# Reshaping a minibinder for cuticular glutathione peroxidase

The target is cuticular glutathione peroxidase from Wuchereria bancrofti: QLGPKIGKQFLKPKQCEITNQTVYDFHAQMLNGAQRSLTEYRNKVLLIVNVATYCAYTMQYRDFNPILGSNSNGTLNILGFPCNQFYLQEPAENHELLNGLKYVRPGHGWEPHKNMHIFGKLEVNGENDHPLYKFLKERCPPTVPVIGKRHQLIYDPIGTNDVIWNFEKFLVDKKGRPRYRFHPENWVQGTAVKPYIDELEREI

The starting design is a helical minibinder of 68 residues: SDEEESKALEKAIKKAKKYKKALKTASPEEKAKIKAKLQPLVDVLDASSPANPLSYELNKLLLRLYGM

Computed backbone of the complex, before any changes:
């Protein structure tokens, strides 16, 4: 067996604090500029990911469609939020983003699965972080004790609960409540997240 | 190597800039032909380190070209 070795103390998800507020209280801008309420995603397990096209982790896009395809009898939907705050690694404008994914990175004609939803760019950290991400960070403790190198973080102020890099993930249950937060490296082609998805799919 | 990667990126960037100029005045049919020629430049980007500043520049150029 030649799979990667993962340091368990850093690659376990963090469990979130459940309250009566849900992701359904928020909306976000679509790539075309229209606002979409997250109530559109009621009764589904949601994987919320801040994404970028110029990152070593961008190849994780190749894993999203298979994970969604293997969940054909479940409810999983992935919400992708482009963000340029980590070393400027999402330089695409909203109208360029889908072509960038298709032709540049991951490229090779990549198109999102019907249950992969890519939104307009937003900020996940700093003074103007989007209310959805403010909520997620308040409910879910950070996955690591160190935020990162200041010069790579294109936002201010720095918060102790900040999203640490591109492709950090929050897993949300069918009632809209954040349950788990995953470090970007806690992925392994989605296998690190799958047991938690299955857990949430089994809940009523 | 880093030197070989940077040379490949420089060549790709030069080509990308030539395609950008051509795309500004191209008909829809000509745009499709030019865009079909971009894949080798994407391949150079894919082979490069994301930390290389030239890789970042090529990425930005390709994003613009596919949107033109």
């Amino acid at each position: 067996q030649l799979g990667p070795k993962i340091g368990k103390q850093f690659l376990k998800p963090k469990q979130c604090e459940i309250t009566n507020q849900t992701v359904y209280d928020f909306h976000a801008q679509m790539l075309n500029g229209a606002q979409r309420s997250l109530t559109e995603y009621r009764n589904k397990v949601l994987l919320i990911v801040n994404v970028a096209t110029y990152c070593a982790y961008t190849m994780q896009y190749r894993d999203f469609n298979p994970i969604l395809g293997s969940n054909s009898n479940g409810t999983l939907n992935i919400l992708g939020f482009p963000c340029n705050q980590f070393y400027l690694q999402e330089p695409a404008e909203n109208h360029e983003l889908l072509n960038g994914l298709k032709y540049v990175r991951p490229g090779h004609g990549w198109e999102p699965h019907k249950n992969m939803h890519i939104f307009g760019k937003l900020e996940v950290n700093g003074e103007n972080d989007h209310p959805l991400y403010k909520f997620l960070k308040e409910r879910c403790p950070p996955t690591v004790p160190v935020i990162g190198k200041r010069h790579q973080l294109i936002y201010d102020p720095i918060g102790t609960n900040d999203v640490i890099w591109n492709f950090e993930k929050f897993l949300v249950d069918k009632k809209g409540r954040p349950r788990y937060r995953f470090h970007p490296e806690n992925w392994v082609q989605g296998t690190a997240v799958k047991p938690y998805i299955d857990e949430l799919e089994r809940e009523i | 190597s880093d030197e070989e990667e940077s040379k490949a990126l420089e060549k790709a960037i030069k080509k990308a800039k030539k395609y950008k100029k051509a795309l500004k005045t191209a008909s829809p049919e000509e745009k499709a032909k030019i865009k079909a020629k971009l894949q080798p430049l994407v391949d150079v980007l894919d082979a490069s380190s994301p930390a290389n500043p030239l890789s970042y520049e090529l990425n930005k150029l390709l994003l613009r070209l596919y949107g033109m």

The site on the target combines loop residues, including Y54, L88, P91, A92 and R105, with a helical stretch carrying E96, N99, Y103 and V104. From the binder's second helix, V42 rests against target V104 and L45 against target R105.

The binder's third helix supplies the remaining contacts. Its S55, Y56 and N59 gather around target Y54, while its K60 and L63 lie against target P91. Further along, binder R64 forms a salt bridge with target E96, and binder Y66 meets target N99, Y103 and V104.

All structures and binding effects described here are computed predictions, not laboratory measurements. Each step makes one or more replacements in the current lead, the best design up to that point, and is compared with it.

## Step 1: R64K

Computed for R64K: slightly weaker binding to the target. Arginine lies along target E96 and forms a salt bridge with it, whereas lysine only grazes it. The charge is the same, so arginine's longer reach and broad guanidinium group may be what suits this spot. New polar contacts appear elsewhere, but binder Y56 loses its hold on target L88. The lead keeps R64.

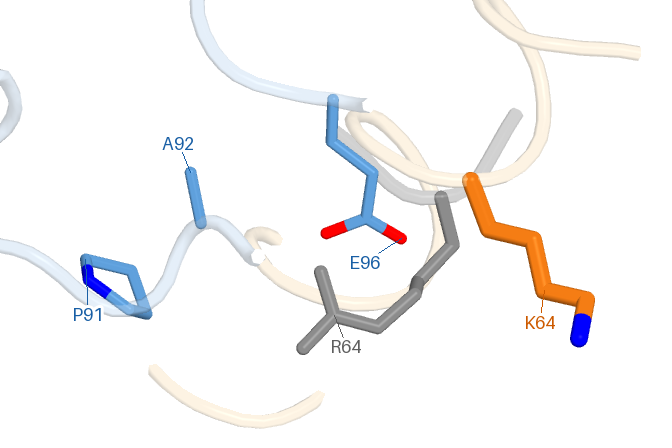
Binder R64K beside target P91, A92 and E96, with the old side chain in gray, the new one in orange and target residues in blue. Dashes in these pictures mark polar contacts in a single prediction; a bond that most other predictions lack is treated as absent in the text.

## Step 2: Y56L

For binding to the target, Y56L is predicted to be roughly neutral. The tyrosine sits against target Y54, L88 and P91, with hydrogen bonds to Y54 and the L88 backbone. Leucine only brushes these loops, but binder L45 and S48 gain hydrogen bonds to target R105 and Y54 respectively, which may offset the loss. The replacement is not carried forward.

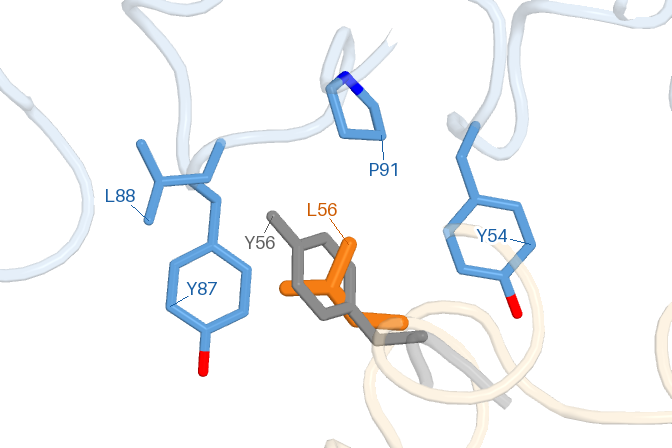
Binder Y56L with target Y54, Y87, L88 and P91.

## Step 3: L62F

With L62F, modelled binding suffers badly. Leucine, in the third helix, makes only glancing contact with target V104, and the phenylalanine variant cannot be placed reliably on the target. So light a contact does not explain the result, though the larger ring might crowd the interface or the binder's own helices. L62 stays.

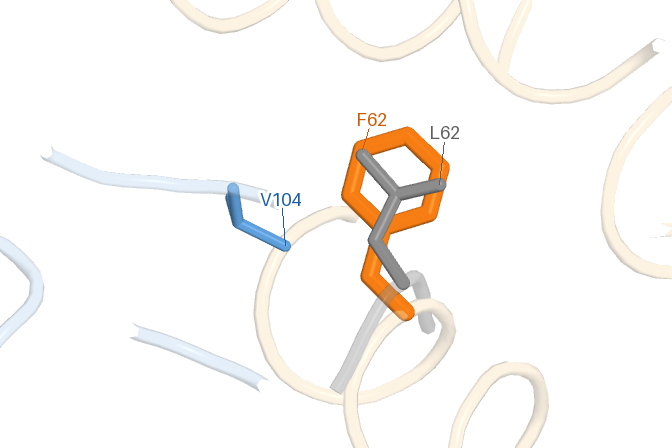
Binder L62F near target V104.

## Step 4: D43L

Introducing D43L is expected to leave binding essentially intact. Neither aspartate nor leucine at this second-helix position keeps a contact with the target, and elsewhere some hydrogen bonds form while other contacts lapse. A hydrophobic side chain presumably offers little when it has no surface to cover. The lead is unchanged.

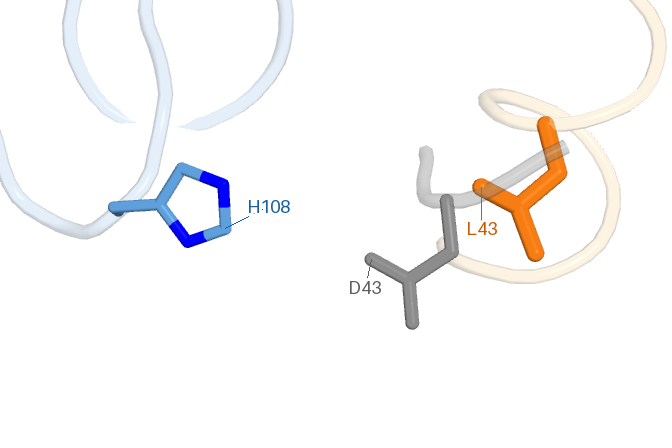
Binder D43L shown with target H108.

## Step 5: P50K and Y66L

It would seem that P50K with Y66L leaves predicted affinity far lower. In the lead, loop residue P50 skims target Y54 and A56, while binder Y66 lies against target Y103 and V104 and has a backbone hydrogen bond with target N99. The variant has no dependable bound arrangement, and this step alone cannot divide the blame. Neither replacement is kept.

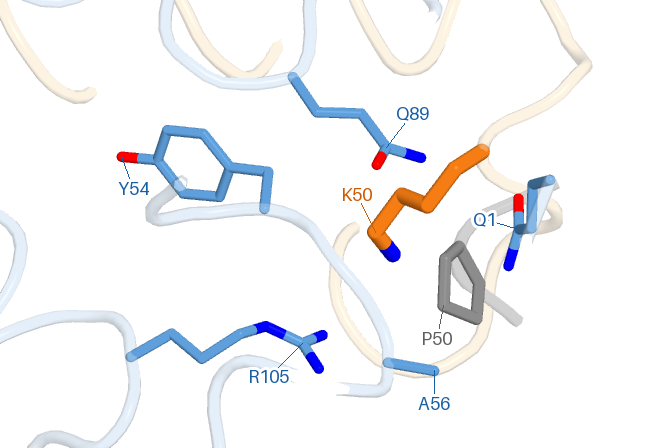
Binder P50K with target Q1, Y54, A56, Q89 and R105.

## Step 6: G67N

The computed result for G67N is tighter binding. Glycine, near the end of the third helix, has no side chain and hardly reaches target N99. Asparagine settles against target E96 and N99 and forms a hydrogen bond to the latter. Its short amide can both donate and accept hydrogen bonds, which plausibly suits this polar patch. The G67N design becomes the current lead.

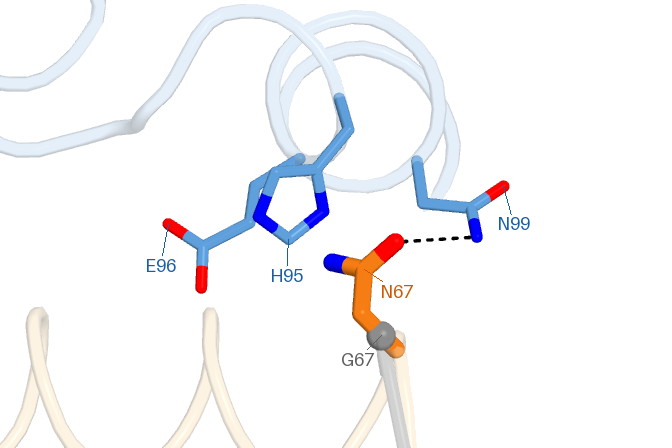
Binder G67N with target H95, E96 and N99.

## Step 7: Y66M and N67Q

Together, Y66M and N67Q are predicted to be highly detrimental to binding. The lead uses these neighbors to engage target E96, N99, Y103 and V104. Methionine trades a rigid ring for a flexible chain, and glutamine moves the amide one carbon outward. Either could spoil the fit, but the modelled complex is too uncertain to say. Both are set aside.

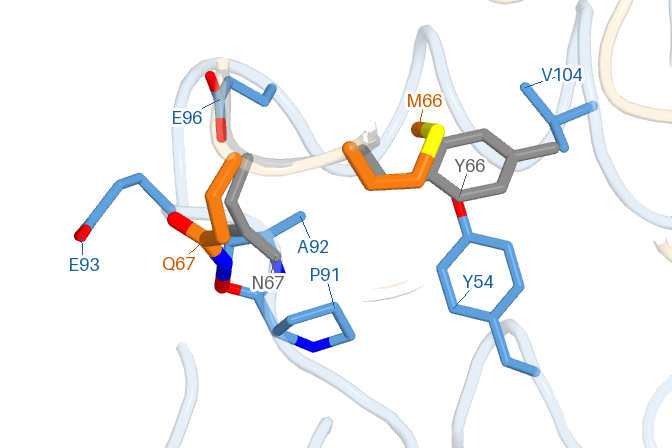
Binder Y66M and N67Q, with the old binder overlaid on the new pose, near target Y54, P91, A92, E93, E96 and V104.

## Step 8: Y66E

On the matter of Y66E, predicted binding suffers severely. No trustworthy placement emerges, so glutamate's contacts cannot be read. Tyrosine covers the largely nonpolar surface of target Y103 and V104, and a smaller, charged group that is costly to remove from water is probably a poor substitute. The lead retains Y66.

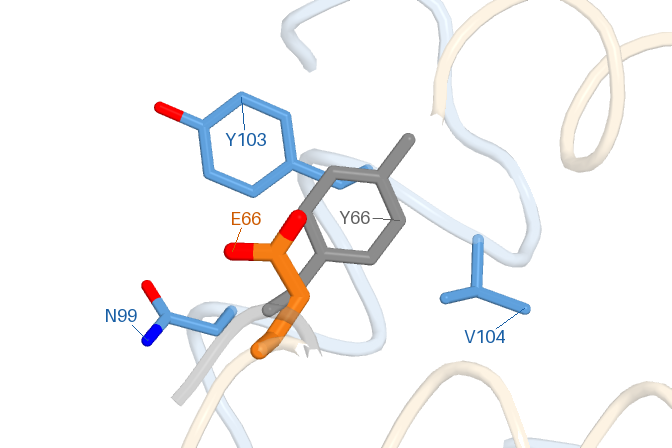
Binder Y66E with target N99, Y103 and V104.

## Step 9: N67K

Introducing N67K is expected to lower binding sharply. Asparagine fits against target E96 and N99, while the lysine variant finds no convincing position on the target. Although a positive charge might look attractive beside target E96, the long side chain may be unable to reproduce the amide's close hydrogen bond to target N99. N67 remains.

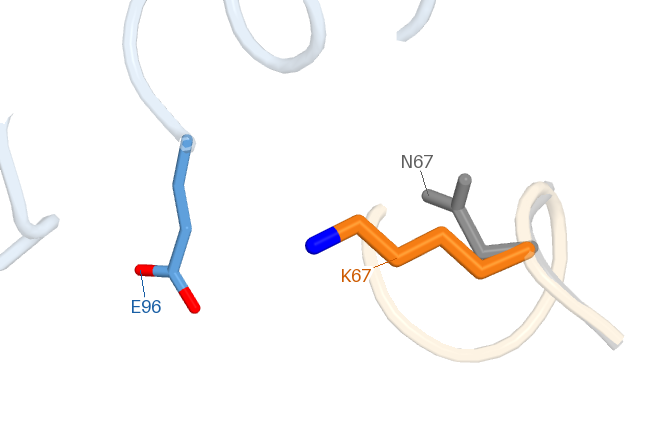
Binder N67K near target E96, with the old binder overlaid on the new pose.

## Step 10: P50V and S55I

P50V with S55I appears to leave computed affinity much lower. In the lead, P50 lightly contacts target L2, Y54 and Q89, and S55 forms a hydrogen bond to target Y54. Isoleucine removes the serine hydroxyl and adds branched bulk, a possible cause of the loss. However, the variant's bound geometry is unresolved and neither replacement is tested alone. Both are dropped.

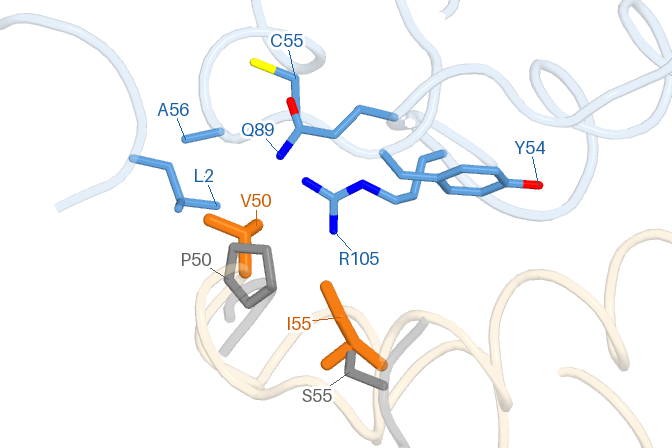
Binder P50V and S55I with target L2, Y54, C55, A56, Q89 and R105.

## Step 11: N52V and Y66W

Computed for N52V with Y66W: weaker binding to the target. Tryptophan preserves the backbone hydrogen bond with target N99 and the contact with target Y103, but no longer lies against target V104. In the binder's loop, valine gives up asparagine's faint contact with target Y54, and binder K60 also parts from target P91. The larger ring may fit less well, though N52V could contribute too. The lead stays as it is.

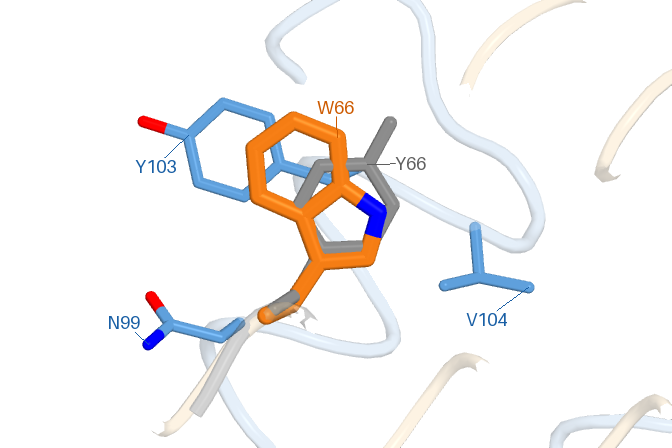
Binder Y66W with target N99, Y103 and V104.

## Step 12: Y66L

On its own, Y66L is strongly detrimental to predicted binding, and the binder cannot be positioned with any certainty. Leucine is hydrophobic, so that property alone seems insufficient: target Y103 and V104 probably suit the reach and flat face of tyrosine. This replacement could also account for the loss in step 5, leaving the effect of P50K unknown. Y66 is kept.

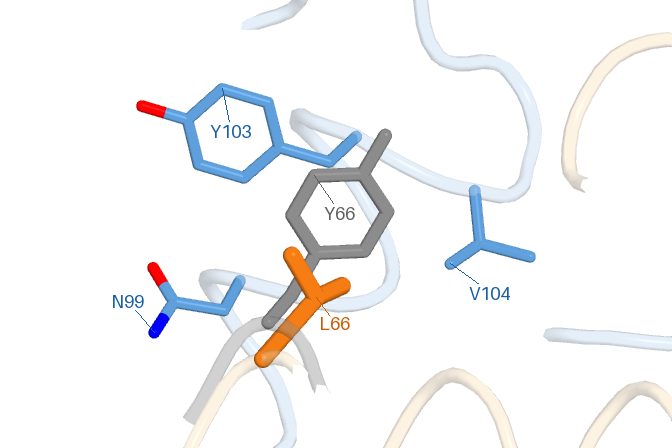
Binder Y66L with target N99, Y103 and V104.

## Step 13: Y56V

With Y56V, modelled binding is largely unaffected. Valine gives up tyrosine's hydrogen bonds and its contacts with target L88 and P91, retaining only a light touch on target Y54. Binder Y66 and N67 also lose contacts with target N99. Meanwhile binder S48, P50 and A51 engage target Y54, C55 and L2 respectively, perhaps in compensation. The lead keeps Y56.

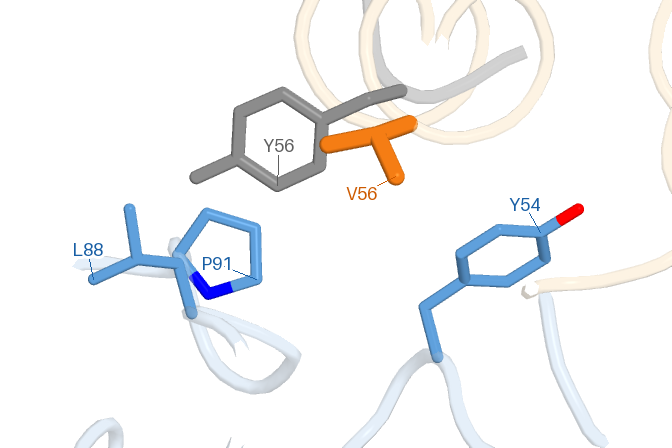
Binder Y56V with target Y54, L88 and P91.

## Step 14: Y56F

Introducing Y56F is predicted to leave binding about the same. Phenylalanine lacks the hydroxyl, makes neither of tyrosine's hydrogen bonds, and rests against target Y54, Y87 and Q89. Binder S48 again bonds to target Y54, and binder P50 and A51 meet target L2. Along with the leucine and valine variants, this suggests that a residue rich in contacts can be replaceable when others adjust. Y56 stays.

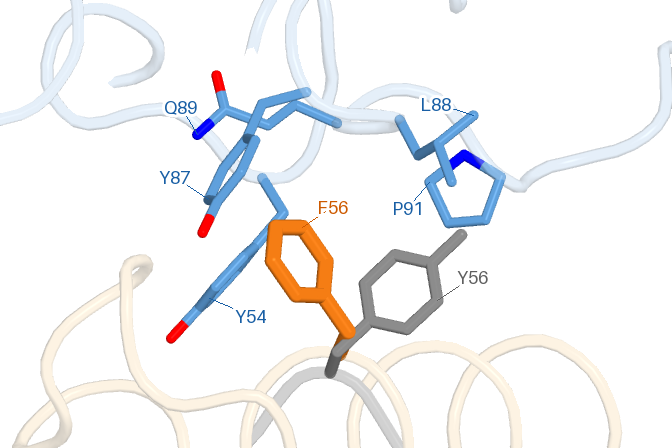
Binder Y56F with target Y54, Y87, L88, Q89 and P91.

## Step 15: D46M

It would seem that D46M leaves predicted affinity higher. Aspartate, in the second helix, forms a salt bridge with target R105, whereas methionine lies against that same residue. Exposed salt bridges often yield little because both charges are already well solvated, and covering the nonpolar part of the arginine may be worth more here. D46M joins G67N in the current lead.

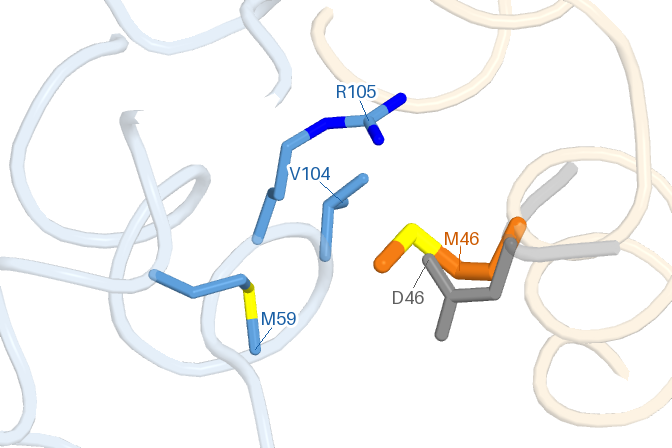
Binder D46M with target M59, V104 and R105.

## Step 16: A51G

For binding to the target, A51G is computed to be detrimental. Alanine grazes target L2 and glycine grazes target Y87, so the direct contacts are slight either way. The clearer change is at target Y54, which gains a contact with binder L45 but loses its backbone hydrogen bonds with binder P50 and Y56. Glycine's flexibility may unsettle the loop and its neighbors. The lead retains A51.

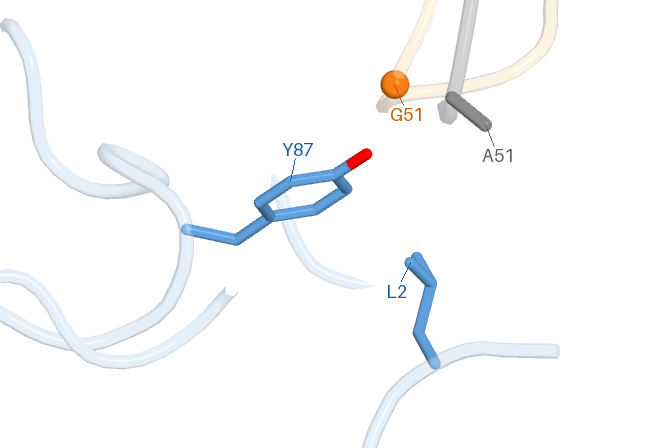
Binder A51G with target L2 and Y87.

## Step 17: K60V

On the matter of K60V, predicted binding is essentially unaffected. Lysine and valine both sit against target P91. The proline ring probably needs only a nonpolar partner, which either valine or the hydrocarbon stem of lysine can supply. The current lead is unchanged.

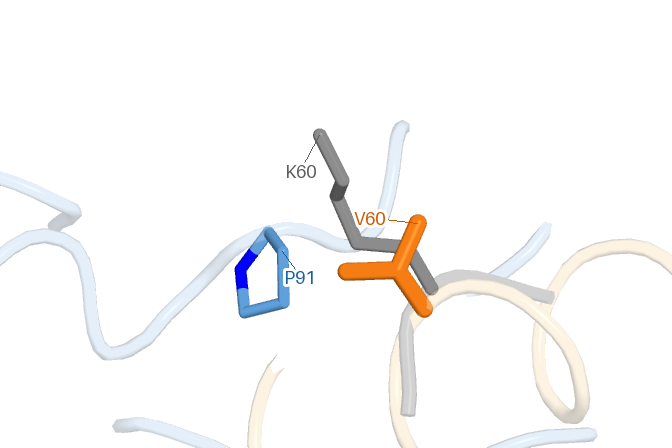
Binder K60V beside target P91.

## Step 18: P50I and K60V

Introducing P50I with K60V is expected to raise binding greatly. Isoleucine keeps proline's backbone hydrogen bond and close contact with target Y54 and extends to target C55. Binder V60 meets target P91, as lysine does. Since K60V alone is neutral on the same lead, P50I is the likely source of the gain, perhaps by covering this target loop more fully, although the pair may cooperate. Both are carried forward.

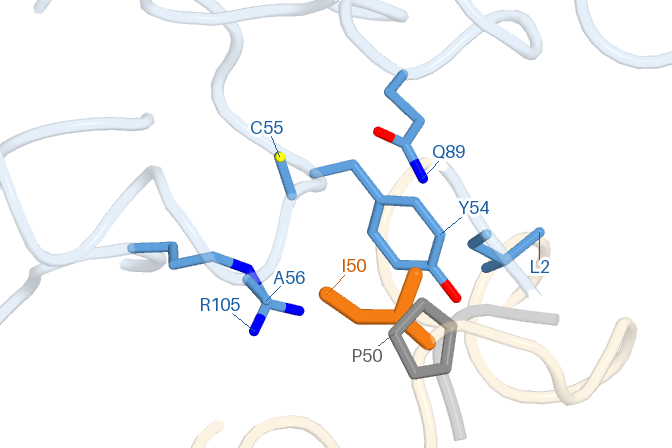
Binder P50I with target L2, Y54, C55, A56, Q89 and R105.

## What this target wants from a binder

The best design overall carries D46M, P50I, K60V and G67N. It is predicted to bind far better than the start, with a confidently modelled interface.

Its sequence is: SDEEESKALEKAIKKAKKYKKALKTASPEEKAKIKAKLQPLVDVLMASSIANPLSYELNVLLLRLYNM

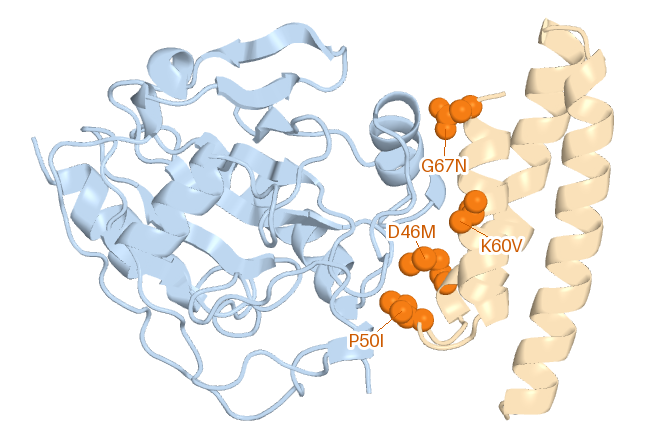
The whole final complex, with the target in pale blue, the binder in pale orange and side chains that differ from the start as orange spheres.

Along the target's helical stretch, the predictions favor tyrosine at binder position 66, against target Y103 and V104, and asparagine at 67, hydrogen bonded to target N99. Arginine at binder position 64 is slightly preferred over lysine as a partner for target E96.

Toward the target's loops, they favor hydrophobic side chains: methionine at binder position 46, against target R105 and the nearby helical M59, and isoleucine at 50, against target Y54 and C55. Binder position 56 accepts tyrosine, phenylalanine, leucine or valine, position 60 takes lysine or valine, and position 43 takes aspartate or leucine. Binder V42, N59 and L63 also contact the target, but their alternatives are untested.

The predictions argue against leucine or glutamate at binder position 66, lysine at 67, phenylalanine at 62 and glycine at 51. They also disfavor Y66M with N67Q, N52V with Y66W, and P50V with S55I, without singling out either member of each pair. Keeping binder S55 and its hydrogen bond to target Y54 is therefore the cautious choice.